Mutations in a minibinder designed against an archaeal TusA family sulfurtransferase

Target sequence: MPDRGEGFPRPTKTLDCIGLYCPEPVFRTREEISMVQVGQVLEVLADDPAFESDMRSWAKHSGHEVLSVEKVDGKFRFLIRRIM

Starting binder sequence, 94 residues: PSEEEEREERREFRRELLRLYREMRKLFLIYLRNEGDPDFDKILEELRKLRKKKDDLKERFRRDRSRFDEKFIEKAEAYLRTMDNFLEYILREQ

Co-folded model of the target and the binder:
Amino acid sequence: MPDRGEGFPRPTKTLDCIGLYCPEPVFRTREEISMVQVGQVLEVLADDPAFESDMRSWAKHSGHEVLSVEKVDGKFRFLIRRIM
Amino acid sequence: PSEEEEREERREFRRELLRLYREMRKLFLIYLRNEGDPDFDKILEELRKLRKKKDDLKERFRRDRSRFDEKFIEKAEAYLRTMDNFLEYILREQ
Repeated sequence: MPDRGEGFPRPTKTLDCIGLYCPEPVFRTREEISMVQVGQVLEVLADDPAFESDMRSWAKHSGHEVLSVEKVDGKFRFLIRRIM
Repeated sequence: PSEEEEREERREFRRELLRLYREMRKLFLIYLRNEGDPDFDKILEELRKLRKKKDDLKERFRRDRSRFDEKFIEKAEAYLRTMDNFLEYILREQ
């Protein structure tokens, strides 16, 4: 399906966390983002209602860049770029 | 125990489990953000207290499992597994 985000680099990898409860998607994102190259984009999919709040809080403290957050039909699509 | 009393007991257990899960999630997120926080020992102490509550809820769930509907059983097992994984990750590293 087409991505409708503005200023959207293509993600290098997709992490599927649909069906997982927070904070597990955050923990998996923390592990996975260390495995992409600096400057690359990780896409994270999740549907726990707490996901956006938890992820934004973690990303802020970790220093990685949140590029976009979309929510469609109760599912979040989070694009985050690895910094350093 | 009446059908209504059993229904209320199941609702109370659901509330207790969700409340514990929210508390533990908050502490785990604080841990993930800030491993060098001066309050780290306080977080670990609180997690140990919550682990005791989780162990109690886990045993009560095991004992009364058949009284819950399949949808709740699946959710409760996921919550308990998630809490076990986080506790193992955080407390084993100490």

The site on this TusA family protein includes a loop bearing Tyr21, Cys22 and Pro23, a helical stretch presenting Glu24, Val26, Phe27 and Arg30, and another presenting Asp54, Ser57, Trp58 and His61. The starting binder meets it with helices 1 and 3 and a loop residue. All structures and binding outcomes here are computed predictions, not measurements. Each mutant is built on and compared with the parent, meaning the best design so far.

(1) Leu32Tyr + Arg33Met. In binder helix 1, Leu32 packs against target Val26, Phe27 and Arg30, while Arg33 hydrogen bonds to target Ser57 and lies against Trp58 and His61. Predicted affinity is compromised, and the starting design remains the parent. The mutant has no reliably modelled binding position. Tyrosine may be too bulky for the leucine's place, and methionine cannot donate arginine's hydrogen bond, but the two effects cannot be separated.

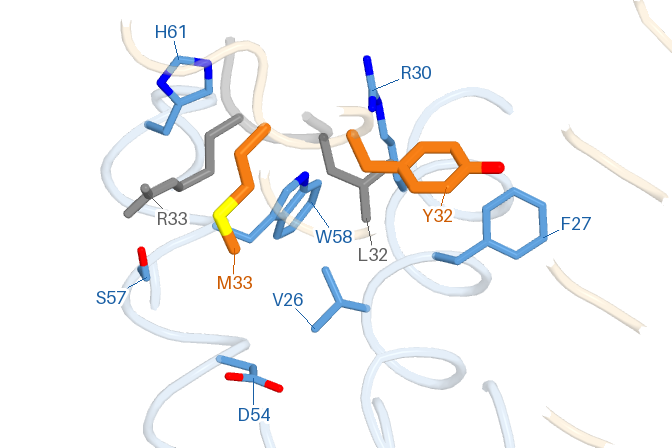
Leu32Tyr + Arg33Met near target Val26, Phe27, Arg30, Ser57, Trp58 and His61, with old side chains gray, new ones orange and target residues blue. Each close-up shows one of several predicted models, with close polar atoms joined by dashes; the discussion ignores those that don't recur across predictions.

(2) Arg25Ile. Arg25, in binder helix 1, rests against target Cys22 and Pro23. The predicted consequence for complex formation is a loss. No dependable complex emerges. A short, branched isoleucine probably cannot match arginine's reach across the target loop, and it removes a positive charge from the neighbourhood of target Asp54.

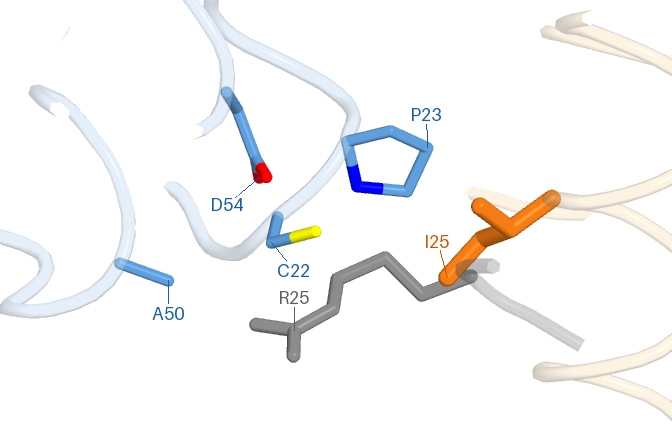
Arg25Ile with target Cys22, Pro23, Ala50 and Asp54.

(3) Glu35Thr + Lys75Ser. Binder loop residue Glu35 forms a salt bridge with target Arg30, and Lys75 in helix 3 only grazes target Tyr21. The pair leaves the binder's modelled hold looser than the parent's. Its placement on the target is uncertain. Losing the salt bridge is a plausible cause, since threonine is short and uncharged, though Lys75Ser may contribute.

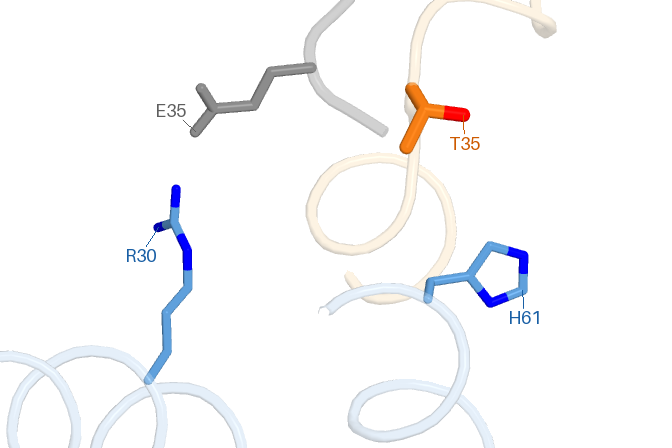
Glu35Thr, overlaid on the parent's pose, with target Arg30 and His61.

(4) Glu35Leu + Ala78Ser. Glu35 is the binder's charged partner for target Arg30, and Ala78 in helix 3 packs against target Tyr21. Introducing these mutations decreases predicted affinity. Again no binding position can be trusted. Leucine cannot pair with a charge, and serine puts a hydroxyl into a nonpolar contact, so either could be responsible.

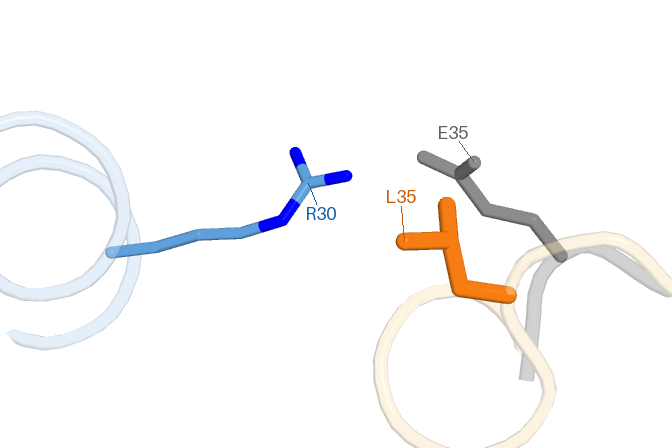
Glu35Leu, overlaid on the parent's pose, with target Arg30.

(5) Arg33Tyr + Glu35Phe. Binder Arg33 contacts target Ser57, Trp58 and His61, and Glu35 pairs with target Arg30. Computed affinity is compromised. The prediction does not settle on a complex. The two rings may be hard to accommodate so close together, and they displace side chains that both made polar bonds to the target.

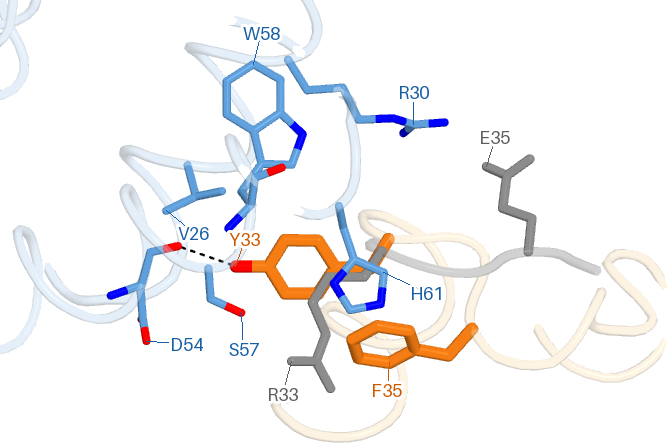
Arg33Tyr + Glu35Phe with target Arg30, Ser57, Trp58 and His61.

(6) Phe86Thr. Phe86, in binder helix 3, packs against target Pro23 and Glu24. For complex formation the prediction is a large gain, and this mutant becomes the parent. Thr86 touches target Pro23 and Phe27. Helix 1 contacts shift too: binder Met24 gains Pro23, Phe28 gains Val26 and Leu32 gains Trp58, while Leu29 leaves Pro23 and Leu32 leaves Phe27. These changes suggest that the phenyl ring was too large here and that a smaller side chain lets both helices settle better.

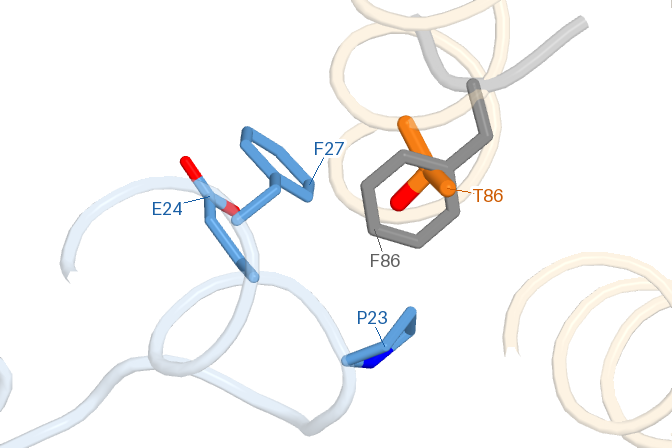
Phe86Thr with target Pro23, Glu24 and Phe27.

(7) Phe28Ile + Arg33His. In the new parent, binder Phe28 lies against target Pro23, Val26 and Phe27, and Arg33 makes a backbone hydrogen bond with target His61. The mutations leave the predicted hold much looser. Ile28 keeps only Pro23. His33 hydrogen bonds to the side chain and backbone of Ser57 and packs against Ser57, Trp58 and His61, but binder Leu32 loses its backbone bond to His61 and Thr86 leaves Pro23. The histidine's local gains may come at the expense of the overall fit, although the isoleucine could equally be the cause.

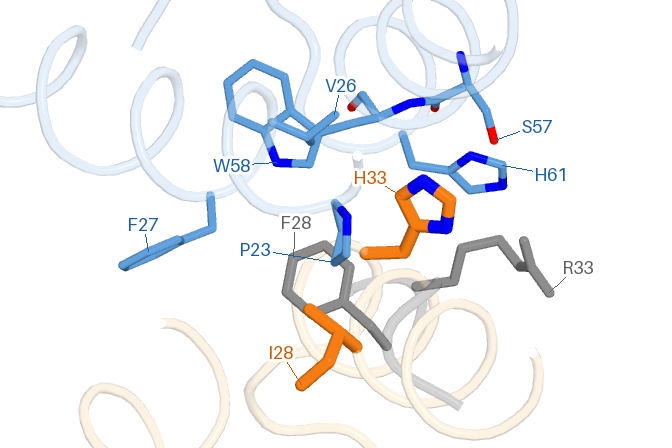
Phe28Ile + Arg33His with target Pro23, Val26, Phe27, Ser57, Trp58 and His61.

(8) Arg25Met + Leu29Ile + Tyr89Phe. Binder Arg25 now forms a salt bridge with target Asp54 besides touching Cys22 and Pro23. Leu29 in helix 1 packs against Asp54, and Tyr89 in helix 3 lies against target Phe27 and Glu31 and hydrogen bonds to Arg30. Introducing the three mutations sharply decreases expected affinity. No credible binding position remains. Methionine lacks the charge and phenylalanine the hydroxyl, so the loss of polar bonds on both helices is a likely explanation.

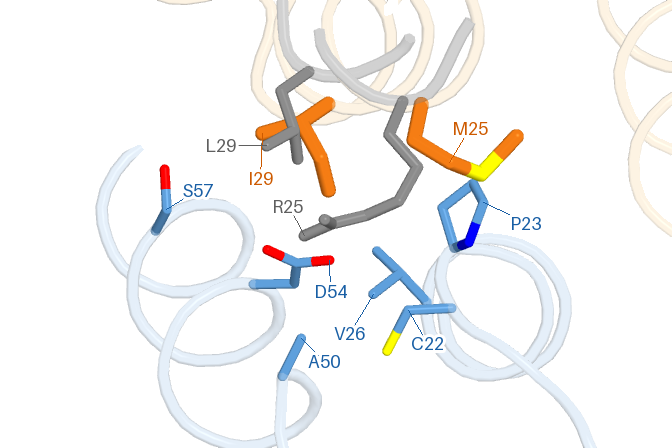
Arg25Met + Leu29Ile, overlaid on the parent's pose, with target Cys22, Pro23, Val26 and Asp54.

(9) Leu29Met + Arg33Leu. Binder Leu29 rests on target Asp54, and Arg33 is linked to target His61 through a backbone hydrogen bond. Predicted affinity is improved, and both mutations pass into the parent. Met29 stays on Asp54. Leu33 keeps the backbone bond and adds packing against Ser57 and His61, while binder Phe28 loses target Val26. Leucine may fit this edge of the site more snugly than arginine, but the flexible methionine could share the credit.

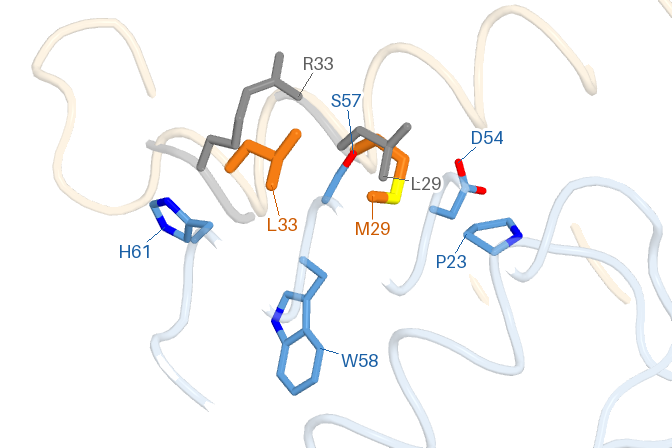
Leu29Met + Arg33Leu with target Pro23, Asp54, Ser57, Trp58 and His61.

(10) Thr82Ser. Thr82, in binder helix 3, packs against target Tyr21. The computed effect on complex formation is a large loss. Ser82 merely brushes target Tyr21, Cys22 and Pro23, and binder Met24 loses Pro23. In this parent, threonine's methyl group appears to supply packing that serine does not replace.

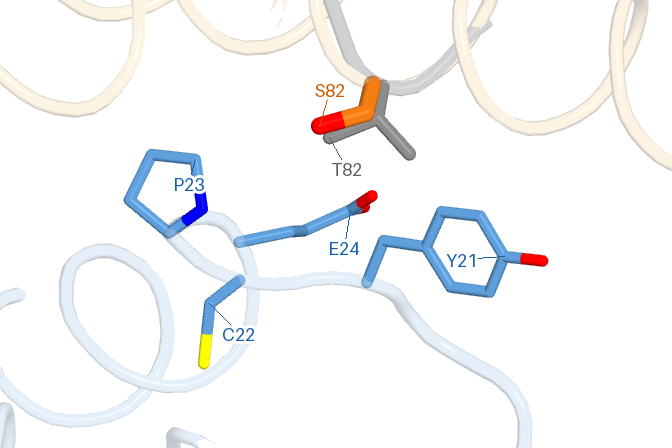
Thr82Ser with target Tyr21, Cys22, Pro23 and Glu24.

(11) Met29Gln + Glu35Phe + Tyr79Lys. Binder Met29 packs against target Asp54, Glu35 pairs with target Arg30, and Tyr79 in helix 3 lies against target Tyr21. The modelled hold becomes much looser. The mutant cannot be placed on the target with confidence. It gives up a salt bridge and an aromatic contact and makes position 29 polar, and any of these may matter.

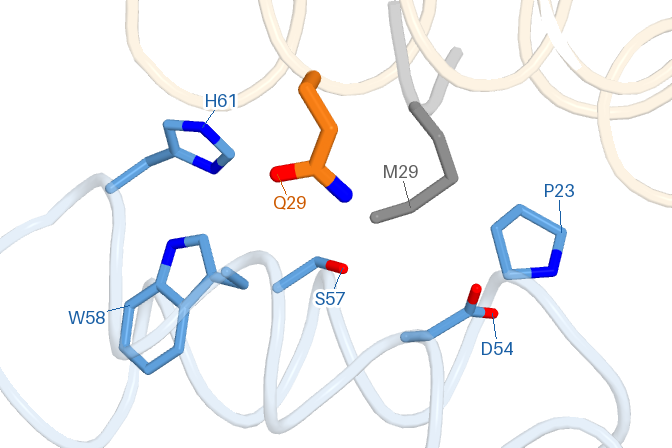
Met29Gln with target Pro23, Asp54, Ser57, Trp58 and His61.

(12) Ala78Gly. The methyl group of binder Ala78 sits against target Tyr21. Introducing glycine leaves predicted affinity essentially unchanged, and the parent is retained. Gly78 makes only faint contact with that tyrosine, which suggests that the methyl group contributes little.

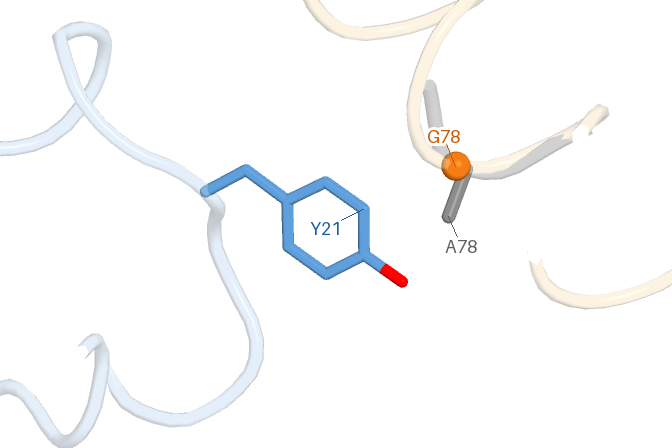
Ala78Gly with target Tyr21.

(13) Tyr79Phe + Asn85Ala. Binder Tyr79 packs against target Tyr21, while Asn85, also in helix 3, touches and hydrogen bonds to target Glu24. Predicted affinity is severely compromised. Phe79 preserves the ring contact, but Ala85 only skims Glu24 and Phe27. Binder Leu33 also loses target Ser57, and Tyr89 loses target Glu31. The missing hydrogen bond to Glu24 is the likelier cause, though neither mutation is tested alone.

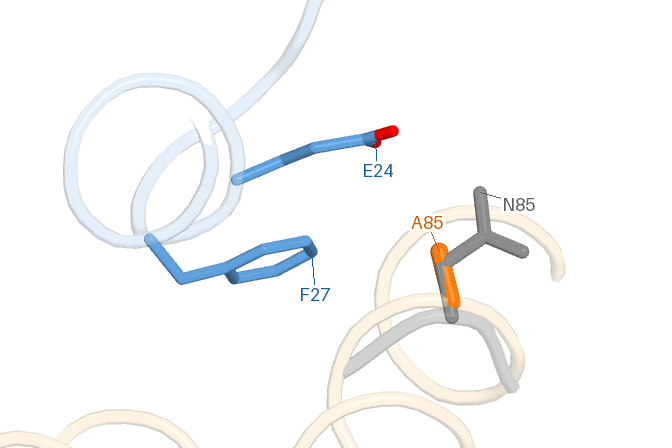
Asn85Ala with target Glu24 and Phe27.

(14) Leu32Ala + Glu35Ala + Tyr89Trp. Binder Leu32 packs against target Arg30 and Trp58 and has a backbone hydrogen bond with His61. Glu35 and Tyr89 both bond to Arg30, and Tyr89 also touches target Phe27 and Glu31. The predicted result for complex formation is a loss. Ala32 now touches target Phe27, Ala35 touches His61, and Trp89 lies against Phe27 and Arg28. Binder Met29 gains Pro23 and Val26 and binder Tyr31 gains Phe27, while Met24 and Thr86 leave Pro23. The rearranged packing apparently does not compensate for the contacts lost at Arg30 and Trp58.

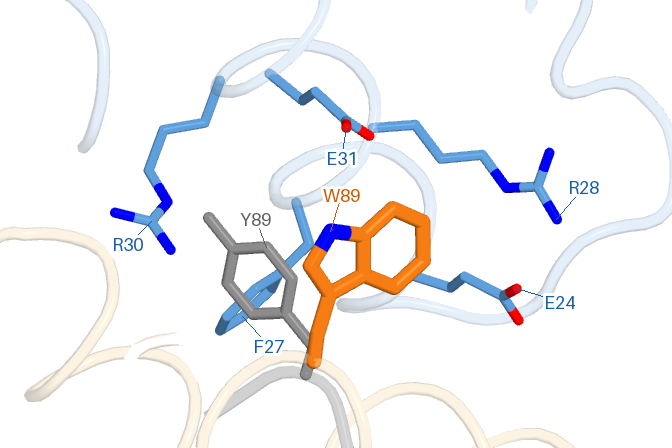
Tyr89Trp with target Glu24, Phe27, Arg28, Arg30 and Glu31.

(15) Phe28Gly + Leu50Val + Thr82Ser. Binder Phe28 packs against target Pro23 and Phe27, Leu50 in helix 2 has no persistent target contact, and Thr82 rests on target Tyr21. Together the mutations leave the predicted hold tighter, and all three enter the parent. Gly28 scarcely reaches Pro23 and Phe27, and Val50 remains away from the target. Ser82 packs against target Tyr21 and Glu24, hydrogen bonding to the backbone of the first and to the second. Binder Tyr21 exchanges its bond to the Cys22 backbone for one to Asp48 and packs against target Tyr21. Binder Arg25 gains target Ala50, and both Arg25 and Met24 leave Pro23. Because Thr82Ser alone was strongly unfavorable, its effect evidently depends on its companions. Removing the Phe28 ring may let the binder shift enough for serine to bond, though a role for Leu50Val is not excluded.

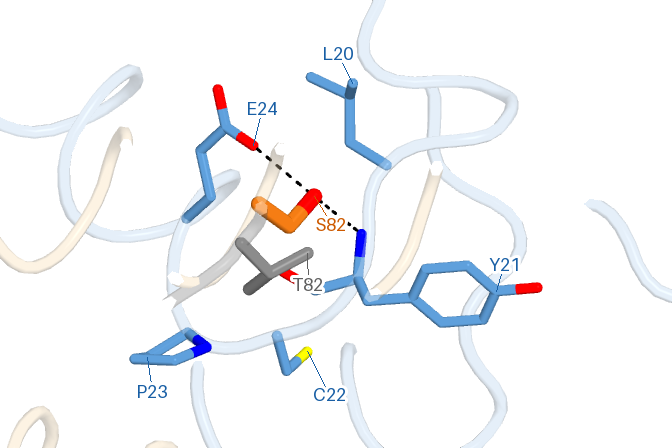
Thr82Ser with target Leu20, Tyr21, Cys22, Pro23 and Glu24.

(16) Leu32Phe + Leu33Val + Tyr89Arg. Binder Leu32 now contacts target Val26, Phe27, Arg30 and Trp58, and Leu33 contacts Ser57 and His61. Tyr89 lies along target Phe27, Arg28 and Glu31, hydrogen bonding to the last. Introducing these mutations greatly decreases computed affinity. No reliable complex is obtained. Phenylalanine may crowd position 32, valine may fall short at 33, and arginine would bring a positive charge near target Arg28 and Arg30.

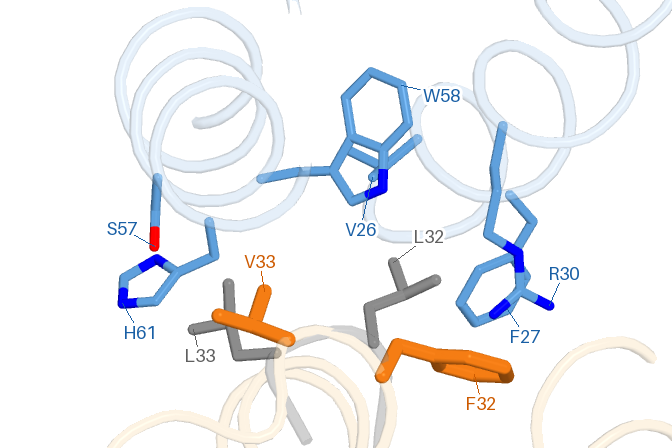
Leu32Phe + Leu33Val with target Val26, Phe27, Arg30, Ser57, Trp58 and His61.

(17) Arg25Ile + Asn85His + Tyr89Gln. Binder Arg25 packs against target Cys22, Ala50 and Asp54, forming a salt bridge with the aspartate. Asn85 hydrogen bonds to target Glu24, and Tyr89 to target Glu31 beside Phe27 and Arg28. Expected affinity is heavily compromised. The binding position is left undefined. Arg25Ile was already unfavorable alone, and disturbing both glutamate partners probably adds to the cost.

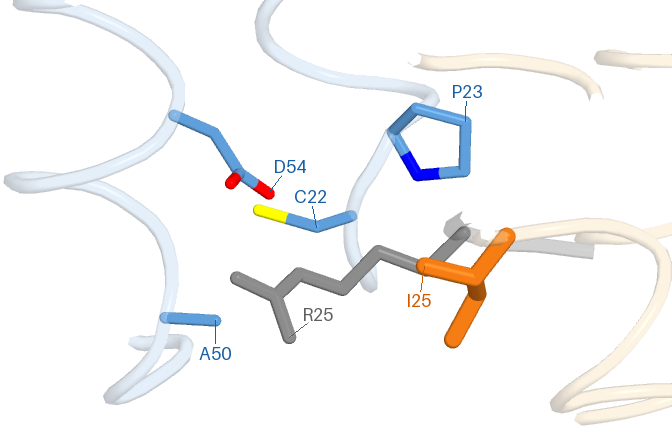
Arg25Ile with target Cys22, Pro23, Ala50 and Asp54.

(18) Leu32Asn + Ala78Val. Binder Leu32 sits among target Val26, Phe27, Arg30 and Trp58, and Ala78 abuts target Tyr21. A large loss in complex formation is predicted. No convincing bound arrangement is found. A polar amide probably suits the largely hydrophobic patch poorly, and valine may be too bulky beside the tyrosine.

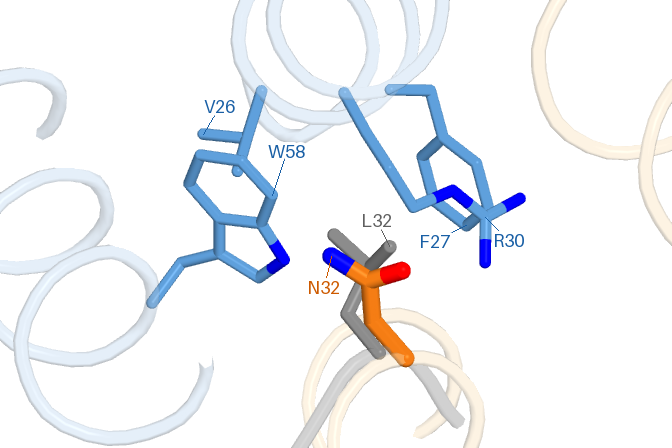
Leu32Asn, overlaid on the parent's pose, with target Val26, Phe27, Arg30 and Trp58.

(19) Lys75Tyr. Binder Lys75 makes only glancing contact with target Tyr21. The mutation leaves the modelled hold much looser. Tyr75 finds no stable contact with the target. Binder Tyr21 returns from Asp48 to the Cys22 backbone, Met24 and Arg25 regain Pro23, Arg25 leaves Ala50, and Ser82 loses its hydrogen bond to Glu24. Much of the rearrangement in mutant 15 is thus reversed, although the contacts do not show how so peripheral a residue causes this.

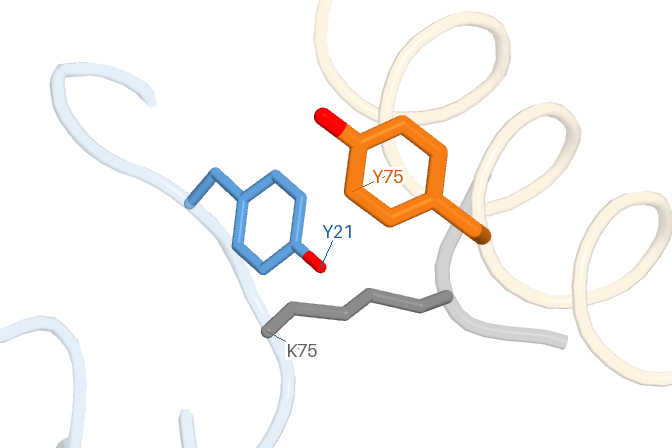
Lys75Tyr with target Tyr21.

The best design overall is mutant 15, carrying Phe28Gly + Leu29Met + Arg33Leu + Leu50Val + Thr82Ser + Phe86Thr. Its interface is modelled with confidence, and it is predicted to bind far better than the starting design.

Final binder sequence: PSEEEEREERREFRRELLRLYREMRKLGMIYLLNEGDPDFDKILEELRKVRKKKDDLKERFRRDRSRFDEKFIEKAEAYLRSMDNTLEYILREQ

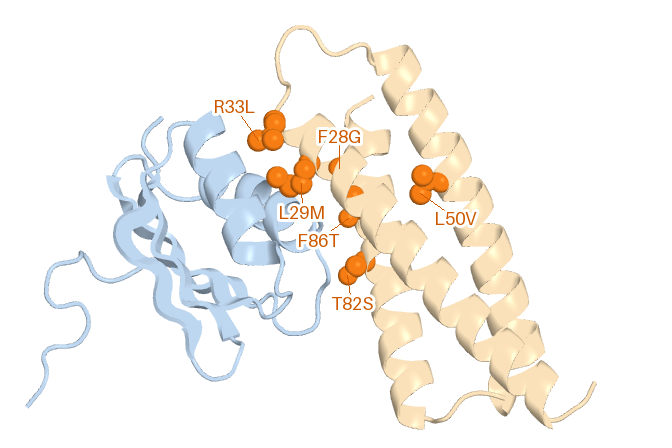
The whole final complex, with the target pale blue, the binder pale orange and side chains that differ from the start as orange spheres.

The predictions favor a binder that covers this target's hydrophobic patch with modestly sized side chains. On binder helix 1, these are Met29 against target Pro23, Val26 and Asp54, Leu32 against Val26, Phe27 and Trp58, and Leu33 against Ser57 and His61. On helix 3, threonine is much preferred to phenylalanine at 86, beside target Pro23 and Phe27. Target Tyr21 is met by binder Tyr21, Tyr79 and a small residue at 78, either alanine or glycine.

Around this packing, the predictions favor polar partners for the target's charged residues: binder Arg25 for Asp54, Tyr21 for Asp48, Ser82 and Asn85 for Glu24, and Tyr89 for Glu31. In the final model, binder Arg92 also pairs with target Glu31, and Glu93 with target Arg30. Serine at 82 is favored only in the company of Gly28 and Val50, with threonine preferred in the earlier parent.

The clearest changes to avoid, each tested alone, are isoleucine at binder position 25 and tyrosine at 75. Every mutant that replaces Leu32, Glu35, Tyr79, Asn85 or Tyr89 is also predicted to bind less well, though always with other mutations present, so the case for keeping each of them is less certain.